The target was UPF0102 protein DES45_104417, from Hyphomicrobiales.

Target sequence: MRNALERRRATFLRGLGAERVALLFLLMKGYRPLARRYAAAGGEIDLIVMRGDTIAFVEVKARGLMDDALAAITPAKRRRFSRAARAWLSRHPWAATKTWRADAVFVAPRRWPRHLPAAFELEMS

Starting nanobody, numbered sequentially along the chain: QVQLVESGGGLVQAGGSLRLSCAASESIFNFLFMGWFRQAPGPEREFVATIWWSNGNTYYRNSVKGRFTISRDNAKNTVYLQMNNMKPEDTAVYYCAAVHASITARDIKIDYWGQGTQVTVSS

Predicted starting complex, target first:
Amino acid sequence: MRNALERRRATFLRGLGAERVALLFLLMKGYRPLARRYAAAGGEIDLIVMRGDTIAFVEVKARGLMDDALAAITPAKRRRFSRAARAWLSRHPWAATKTWRADAVFVAPRRWPRHLPAAFELEMS
Amino acid sequence: QVQLVESGGGLVQAGGSLRLSCAASESIFNFLFMGWFRQAPGPEREFVATIWWSNGNTYYRNSVKGRFTISRDNAKNTVYLQMNNMKPEDTAVYYCAAVHASITARDIKIDYWGQGTQVTVSS
């Protein structure tokens, strides 16, 4: 029972797409989408969104059933993520006047998404 | 403390040319990018041109492509904006701006702005 339920919950999350859930949640918070699944410079960013003076580069975590998804954003992942953010910024020079921030959205079955602004550091070096 | 000093602004007739200079107080290779922004009467500074060290590329606002050229002189730590075939719409205060290359932070914003130089294009 436990394993079958967990498989159905995982299938449900894949069916909905954790990225889509995260985007809808951010839209409800007043963010506007700029890009999805942006890949560049050997990295990938799940969502790029904007609200007011802030551009957020968003990592969506949907793995596991625990609230420890932030620990899974390793230093190597942060470096790849930051390279992709730098690439996006260089192609969107209008964004230079905005504040740049790395956010996380945790999506888990049967729980509301959790949005953590400024979840980790961007490394522009 | 980094300083950016603009020069070269002034009055020009439509169709004319100006060259703006931005001298940095340290090596331009210490920046992620340098660029030019402008503000006409209104609430926001708009992007004009940038030069990025990470990929060596230049980027331009669409309305200035083919007319404006950003370039650099590494020995003088200076970035230039050559503005040709100028139009009255180019009238603005032009600002030099930069972001330091070694930034690692939770929130990142342009760190350095010049004082601005007025460019006026008369018809």

All structures and effects on binding described here came from computational prediction, not from laboratory measurement.

After L32W and A105K, the binder showed a predicted loss in affinity relative to the starting design. In CDR1, L32 had rested against target R86 and M124, while A105 in CDR3 had made a backbone hydrogen bond with target L122. Both swaps added bulk, but the mutant could not be placed reliably, so crowding was only a possible cause. The starting sequence remained the working design.

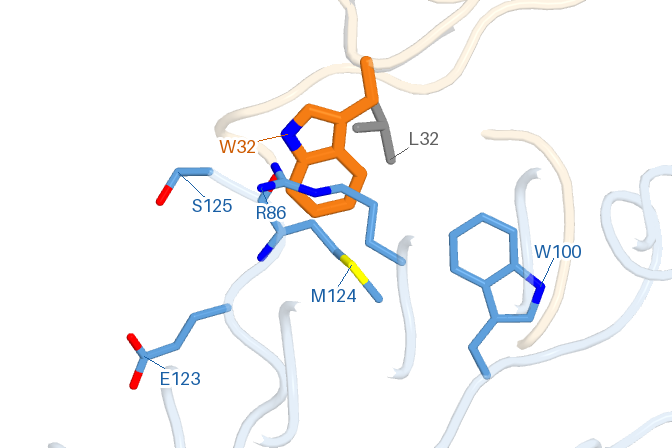
L32W laid onto the earlier pose, with the old side chain gray, the new one orange, and target residues including R86 and M124 blue. Each close-up shows one of several predicted models, with close polar atoms joined by dashes; a bond that most other predictions lack is treated as absent in the text.

With T50G, Y59E and A101Q, predicted binding went down. Binder Y59 had lain across target S90, R91 and P93, with T50 grazing that proline, and binder A101 had bonded to the backbone of target S125. Trading an aromatic ring for a charged group may have cost packing on the helix, though no dependable pose emerged to show it.

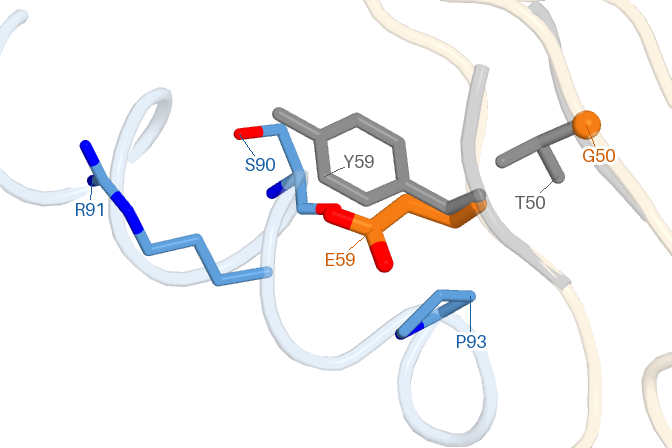
Y59E and T50G overlaid on the earlier pose beside target S90, R91 and P93.

Carrying L32F, A105G and I108F, the binder formed a weaker modelled interaction than the working design. Binder I108 had paired with the backbone of target W100 and tucked its side chain among W100, L122 and M124. A rigid ring might have fitted poorly there or at binder position 32, and glycine might have loosened CDR3. The mutant's placement was too uncertain to tell.

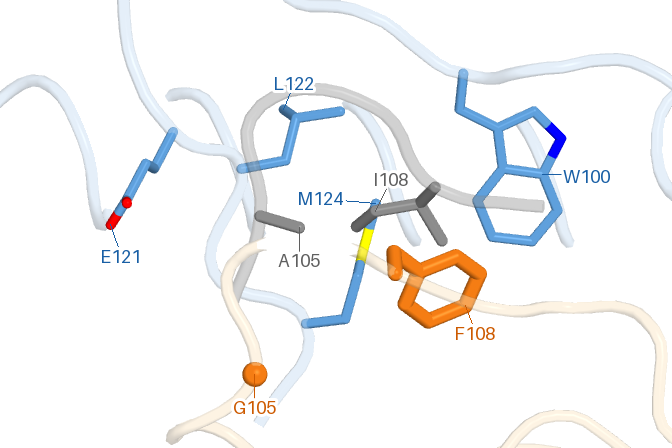
I108F and A105G on the earlier pose, with target W100, E121, L122 and M124.

Due to Y59I, A101G and K109W, the predicted interaction was undermined. These swaps removed the binder's ring from target S90, R91 and P93, made its backbone more flexible beside target S125, and enlarged a residue that had only brushed target D53, K98 and T99. The new contacts were unresolved, and no single swap could be blamed.

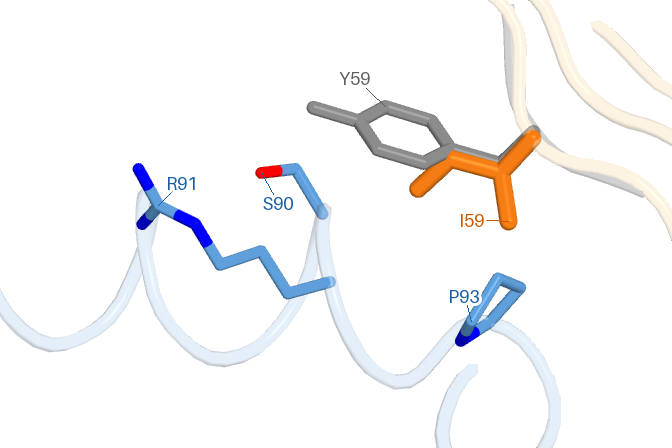
Y59I superimposed on the earlier pose near target S90, R91 and P93.

When I103V was introduced into the working design, computed binding held about steady. The smaller valine kept the backbone hydrogen bond with target M124 and also packed against it, while binder L32 and I108 lost their contact with that methionine. Packing seemed to have been redistributed without a net benefit, and the swap was not kept.

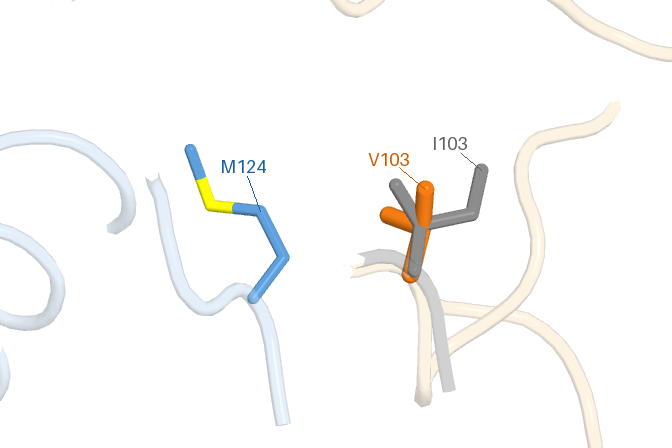
I103V beside target M124.

The Y59L, D107Q and I108L mutant was built from the working design and was predicted to be the weaker binder. Binder D107 had touched target T99, Y59 had covered the helix around target P93, and I108 had sat among target W100, L122 and M124. Leucine preserved the hydrophobic character of I108 but branched differently, which may have mattered. No trustworthy pose was available to check.

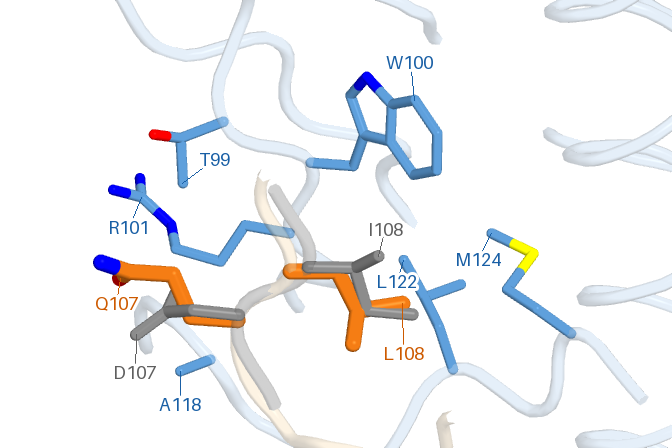
I108L and D107Q with target residues including T99, W100, L122 and M124.

After L32A, A101L and I108G, the binder showed a loss in computed affinity and had no well-defined position on the target. Two of the swaps cut back side chains that had met target M124, while A101L added bulk near target S125. Lost hydrophobic packing was a plausible cause, since glycine left no side chain to meet target W100 or L122.

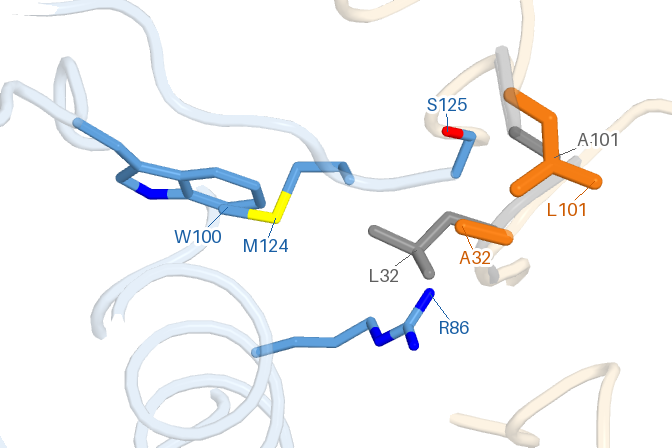
A101L and L32A laid onto the earlier pose, with target R86, W100, M124 and S125.

With D107L alone, predicted binding went up. Aspartate had contacted target T99, and leucine kept that contact while also reaching target R101. Although an acid might seem the natural neighbour for arginine, this strand surface apparently preferred a nonpolar group, perhaps lying along the carbon portions of both side chains. D107L entered the working design.

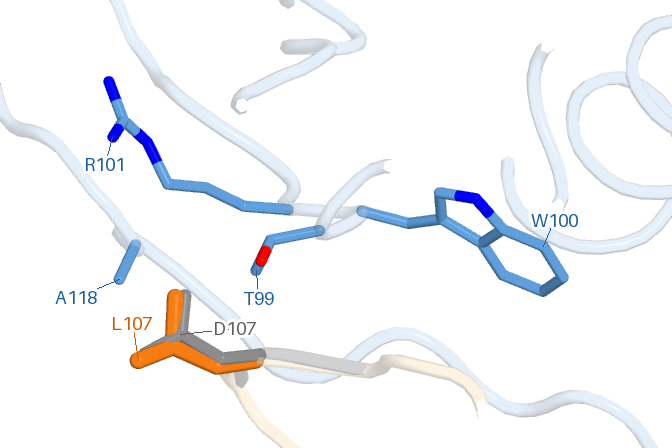
D107L beside target T99, W100, R101 and A118.

Carrying I103V on this new background, the binder formed a stronger predicted interaction than the working design, and the swap was kept. Here both isoleucine and valine bonded to the backbone of target M124 and packed against it, so the contacts did not explain the gain. The same swap had been neutral before D107L, suggesting that its value depended on the rest of the loop.

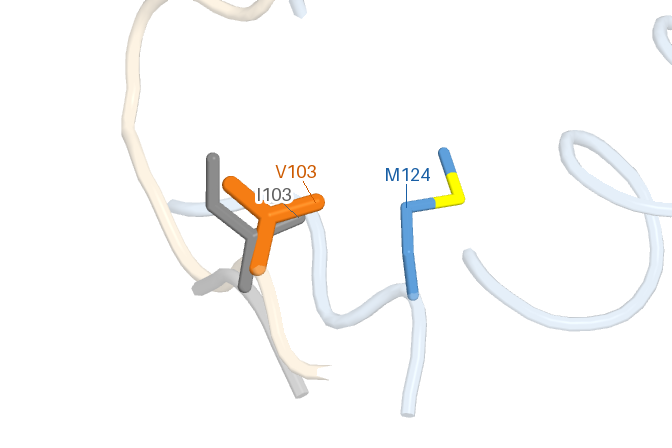
Close-up of I103V and target M124.

Due to S102P and the reversal V103I, the modelled interaction was reinforced. Binder S102 had only skimmed target S125, whereas proline settled against it. Isoleucine preserved the bond and packing with target M124, though binder I108 lost touch with that residue. Proline may have stiffened CDR3 in a useful shape, but the two swaps were judged together and both were carried forward.

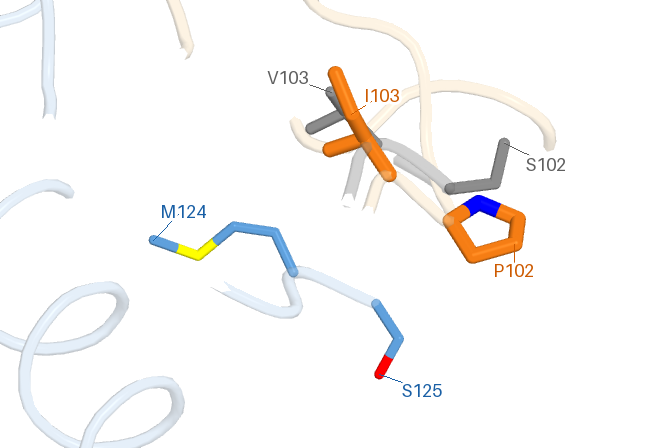
V103I and S102P alongside target M124 and S125.

When F33L, A101R and I103V were introduced, predicted binding improved. Binder L33 retained the phenylalanine's contacts with target A96 and W100, and V103 retained those with target M124. Binder A101 had by then only grazed M124, while the arginine lay against target S125, despite a potentially repulsive approach to target R86.

Packing along the helix also shifted. Binder F47 moved from target P93 to T97, binder Y59 exchanged target S90 for W94, binder W52 gained target W100, and binder F37 lost target A96. The benefit could not be assigned to one swap, and all three joined the working design.

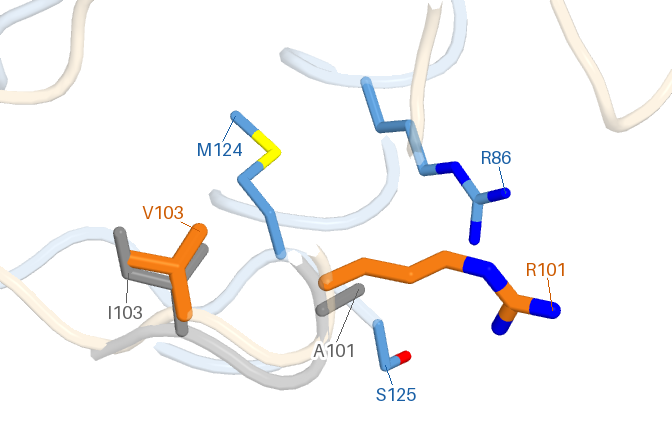
I103V and A101R with target R86, M124 and S125.

The V99L, A105S and I110L mutant was built next, and its predicted binding was neither clearly stronger nor weaker. The longer binder L99 turned a glancing contact with target W100 into packing, and binder P102 regained contact with target S125. Binder S105 kept the backbone bond to target L122, while position 110 stayed marginal against target A96. The added packing brought no evident benefit, and the mutant was set aside.

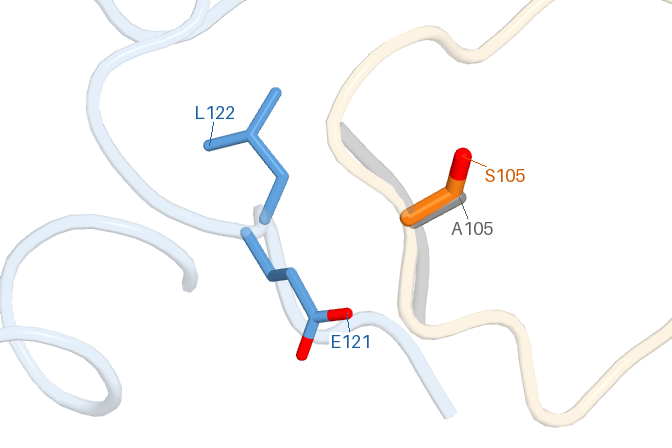
A105S beside target E121 and L122.

After L33F, V103I and A105L, the binder showed a large predicted loss in affinity relative to the working design. The first two swaps restored residues that earlier designs had accommodated, against target A96 and W100 and against M124 respectively. Suspicion therefore fell on leucine, whose bulk might have disturbed backbone pairing with target L122. It was not tested alone, however, and no credible pose was obtained.

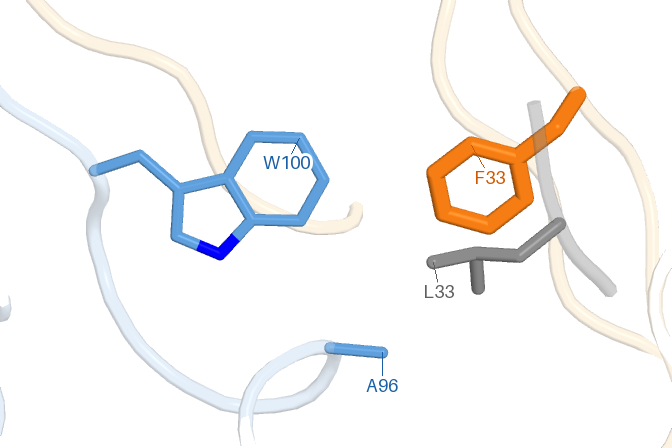
L33F with target A96 and W100.

With L32Y, N57F and R106P, predicted binding went down sharply, and the binding geometry became uncertain. Binder R106 had hydrogen-bonded to the backbone of target A118 and A119 and rested on F120 and E121. Proline could supply neither arginine's reach nor its hydrogen-bond donors, a likely cost. The new rings could also have contributed, since binder L32 had contacted target R86, W100 and M124, and binder N57 had lightly touched target S90.

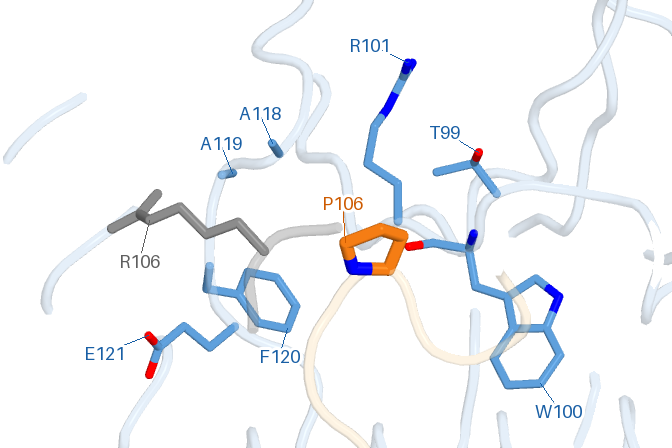
R106P overlaid on the earlier pose, with target residues including A118, A119, F120 and E121.

Carrying Y59Q, V99L and A105S, the binder formed a stronger predicted interaction than the working design, and all three swaps were kept. Binder Q59 held on to target P93 but gave up the tyrosine's contact with W94. As before, binder L99 packed against target W100 and binder S105 paired with target L122. In the framework, F37 regained target A96, and F47 left target T97 for P93 and W94. Binder L33 lost its contacts with target A96 and W100.

V99L and A105S had been neutral alongside I110L, so the difference pointed to Y59Q, to keeping I110, or to both. The slimmer glutamine may have made room for binder F47 on the helix.

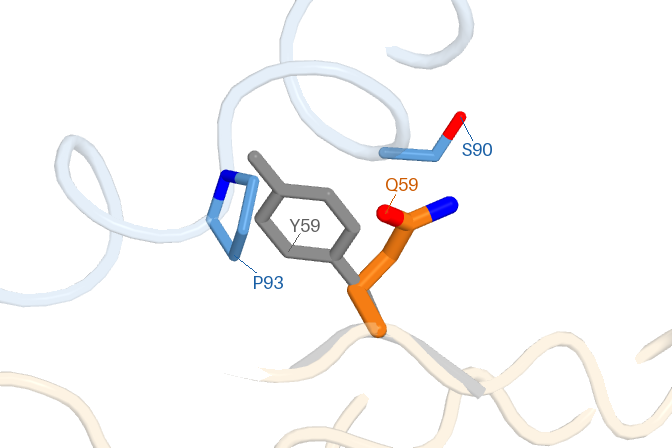
Y59Q near target S90 and P93, with the old binder laid onto the new pose.

This mutant was the best design overall and was predicted to bind far better than the start. It carried F33L, Y59Q, V99L, A101R, S102P, I103V, A105S and D107L.

Final sequence: QVQLVESGGGLVQAGGSLRLSCAASESIFNFLLMGWFRQAPGPEREFVATIWWSNGNTQYRNSVKGRFTISRDNAKNTVYLQMNNMKPEDTAVYYCAALHRPVTSRLIKIDYWGQGTQVTVSS

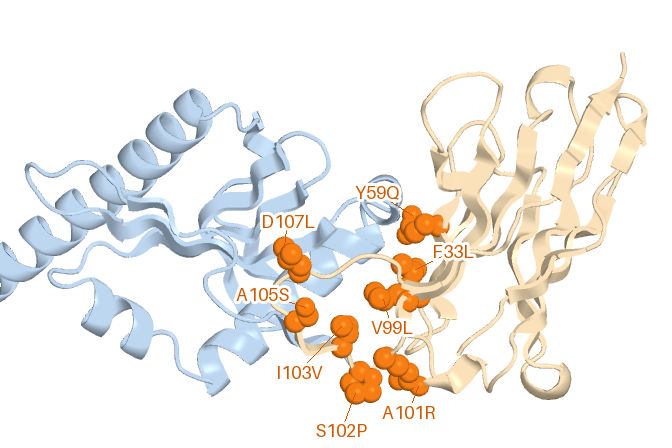
The whole final complex, with the target pale blue, the binder pale orange, and side chains that differed from the start as orange spheres.

The predictions favored a CDR3 whose backbone paired with the target's strands, joining binder positions 103, 105 and 108 to target M124, L122 and W100. The preferred side chains were valine or isoleucine at 103, depending on context, a small alanine or serine at 105, and isoleucine at 108. Binder R106 anchored the target loop from A118 to E121, and leucine suited position 107 better than aspartate. Binder L99 and P102 added packing, though neither was tested alone.

On the helical surface, the predictions favored hydrophobic cover from binder L32, F37, F47 and W52, with Q59 against target P93 and a hydrogen bond from binder S54 to target R86. They disfavored mutants that replaced binder L32 or I108, put a long side chain or glycine at 105, or placed proline at 106. Each of those swaps came with others, so these cautions remained tentative.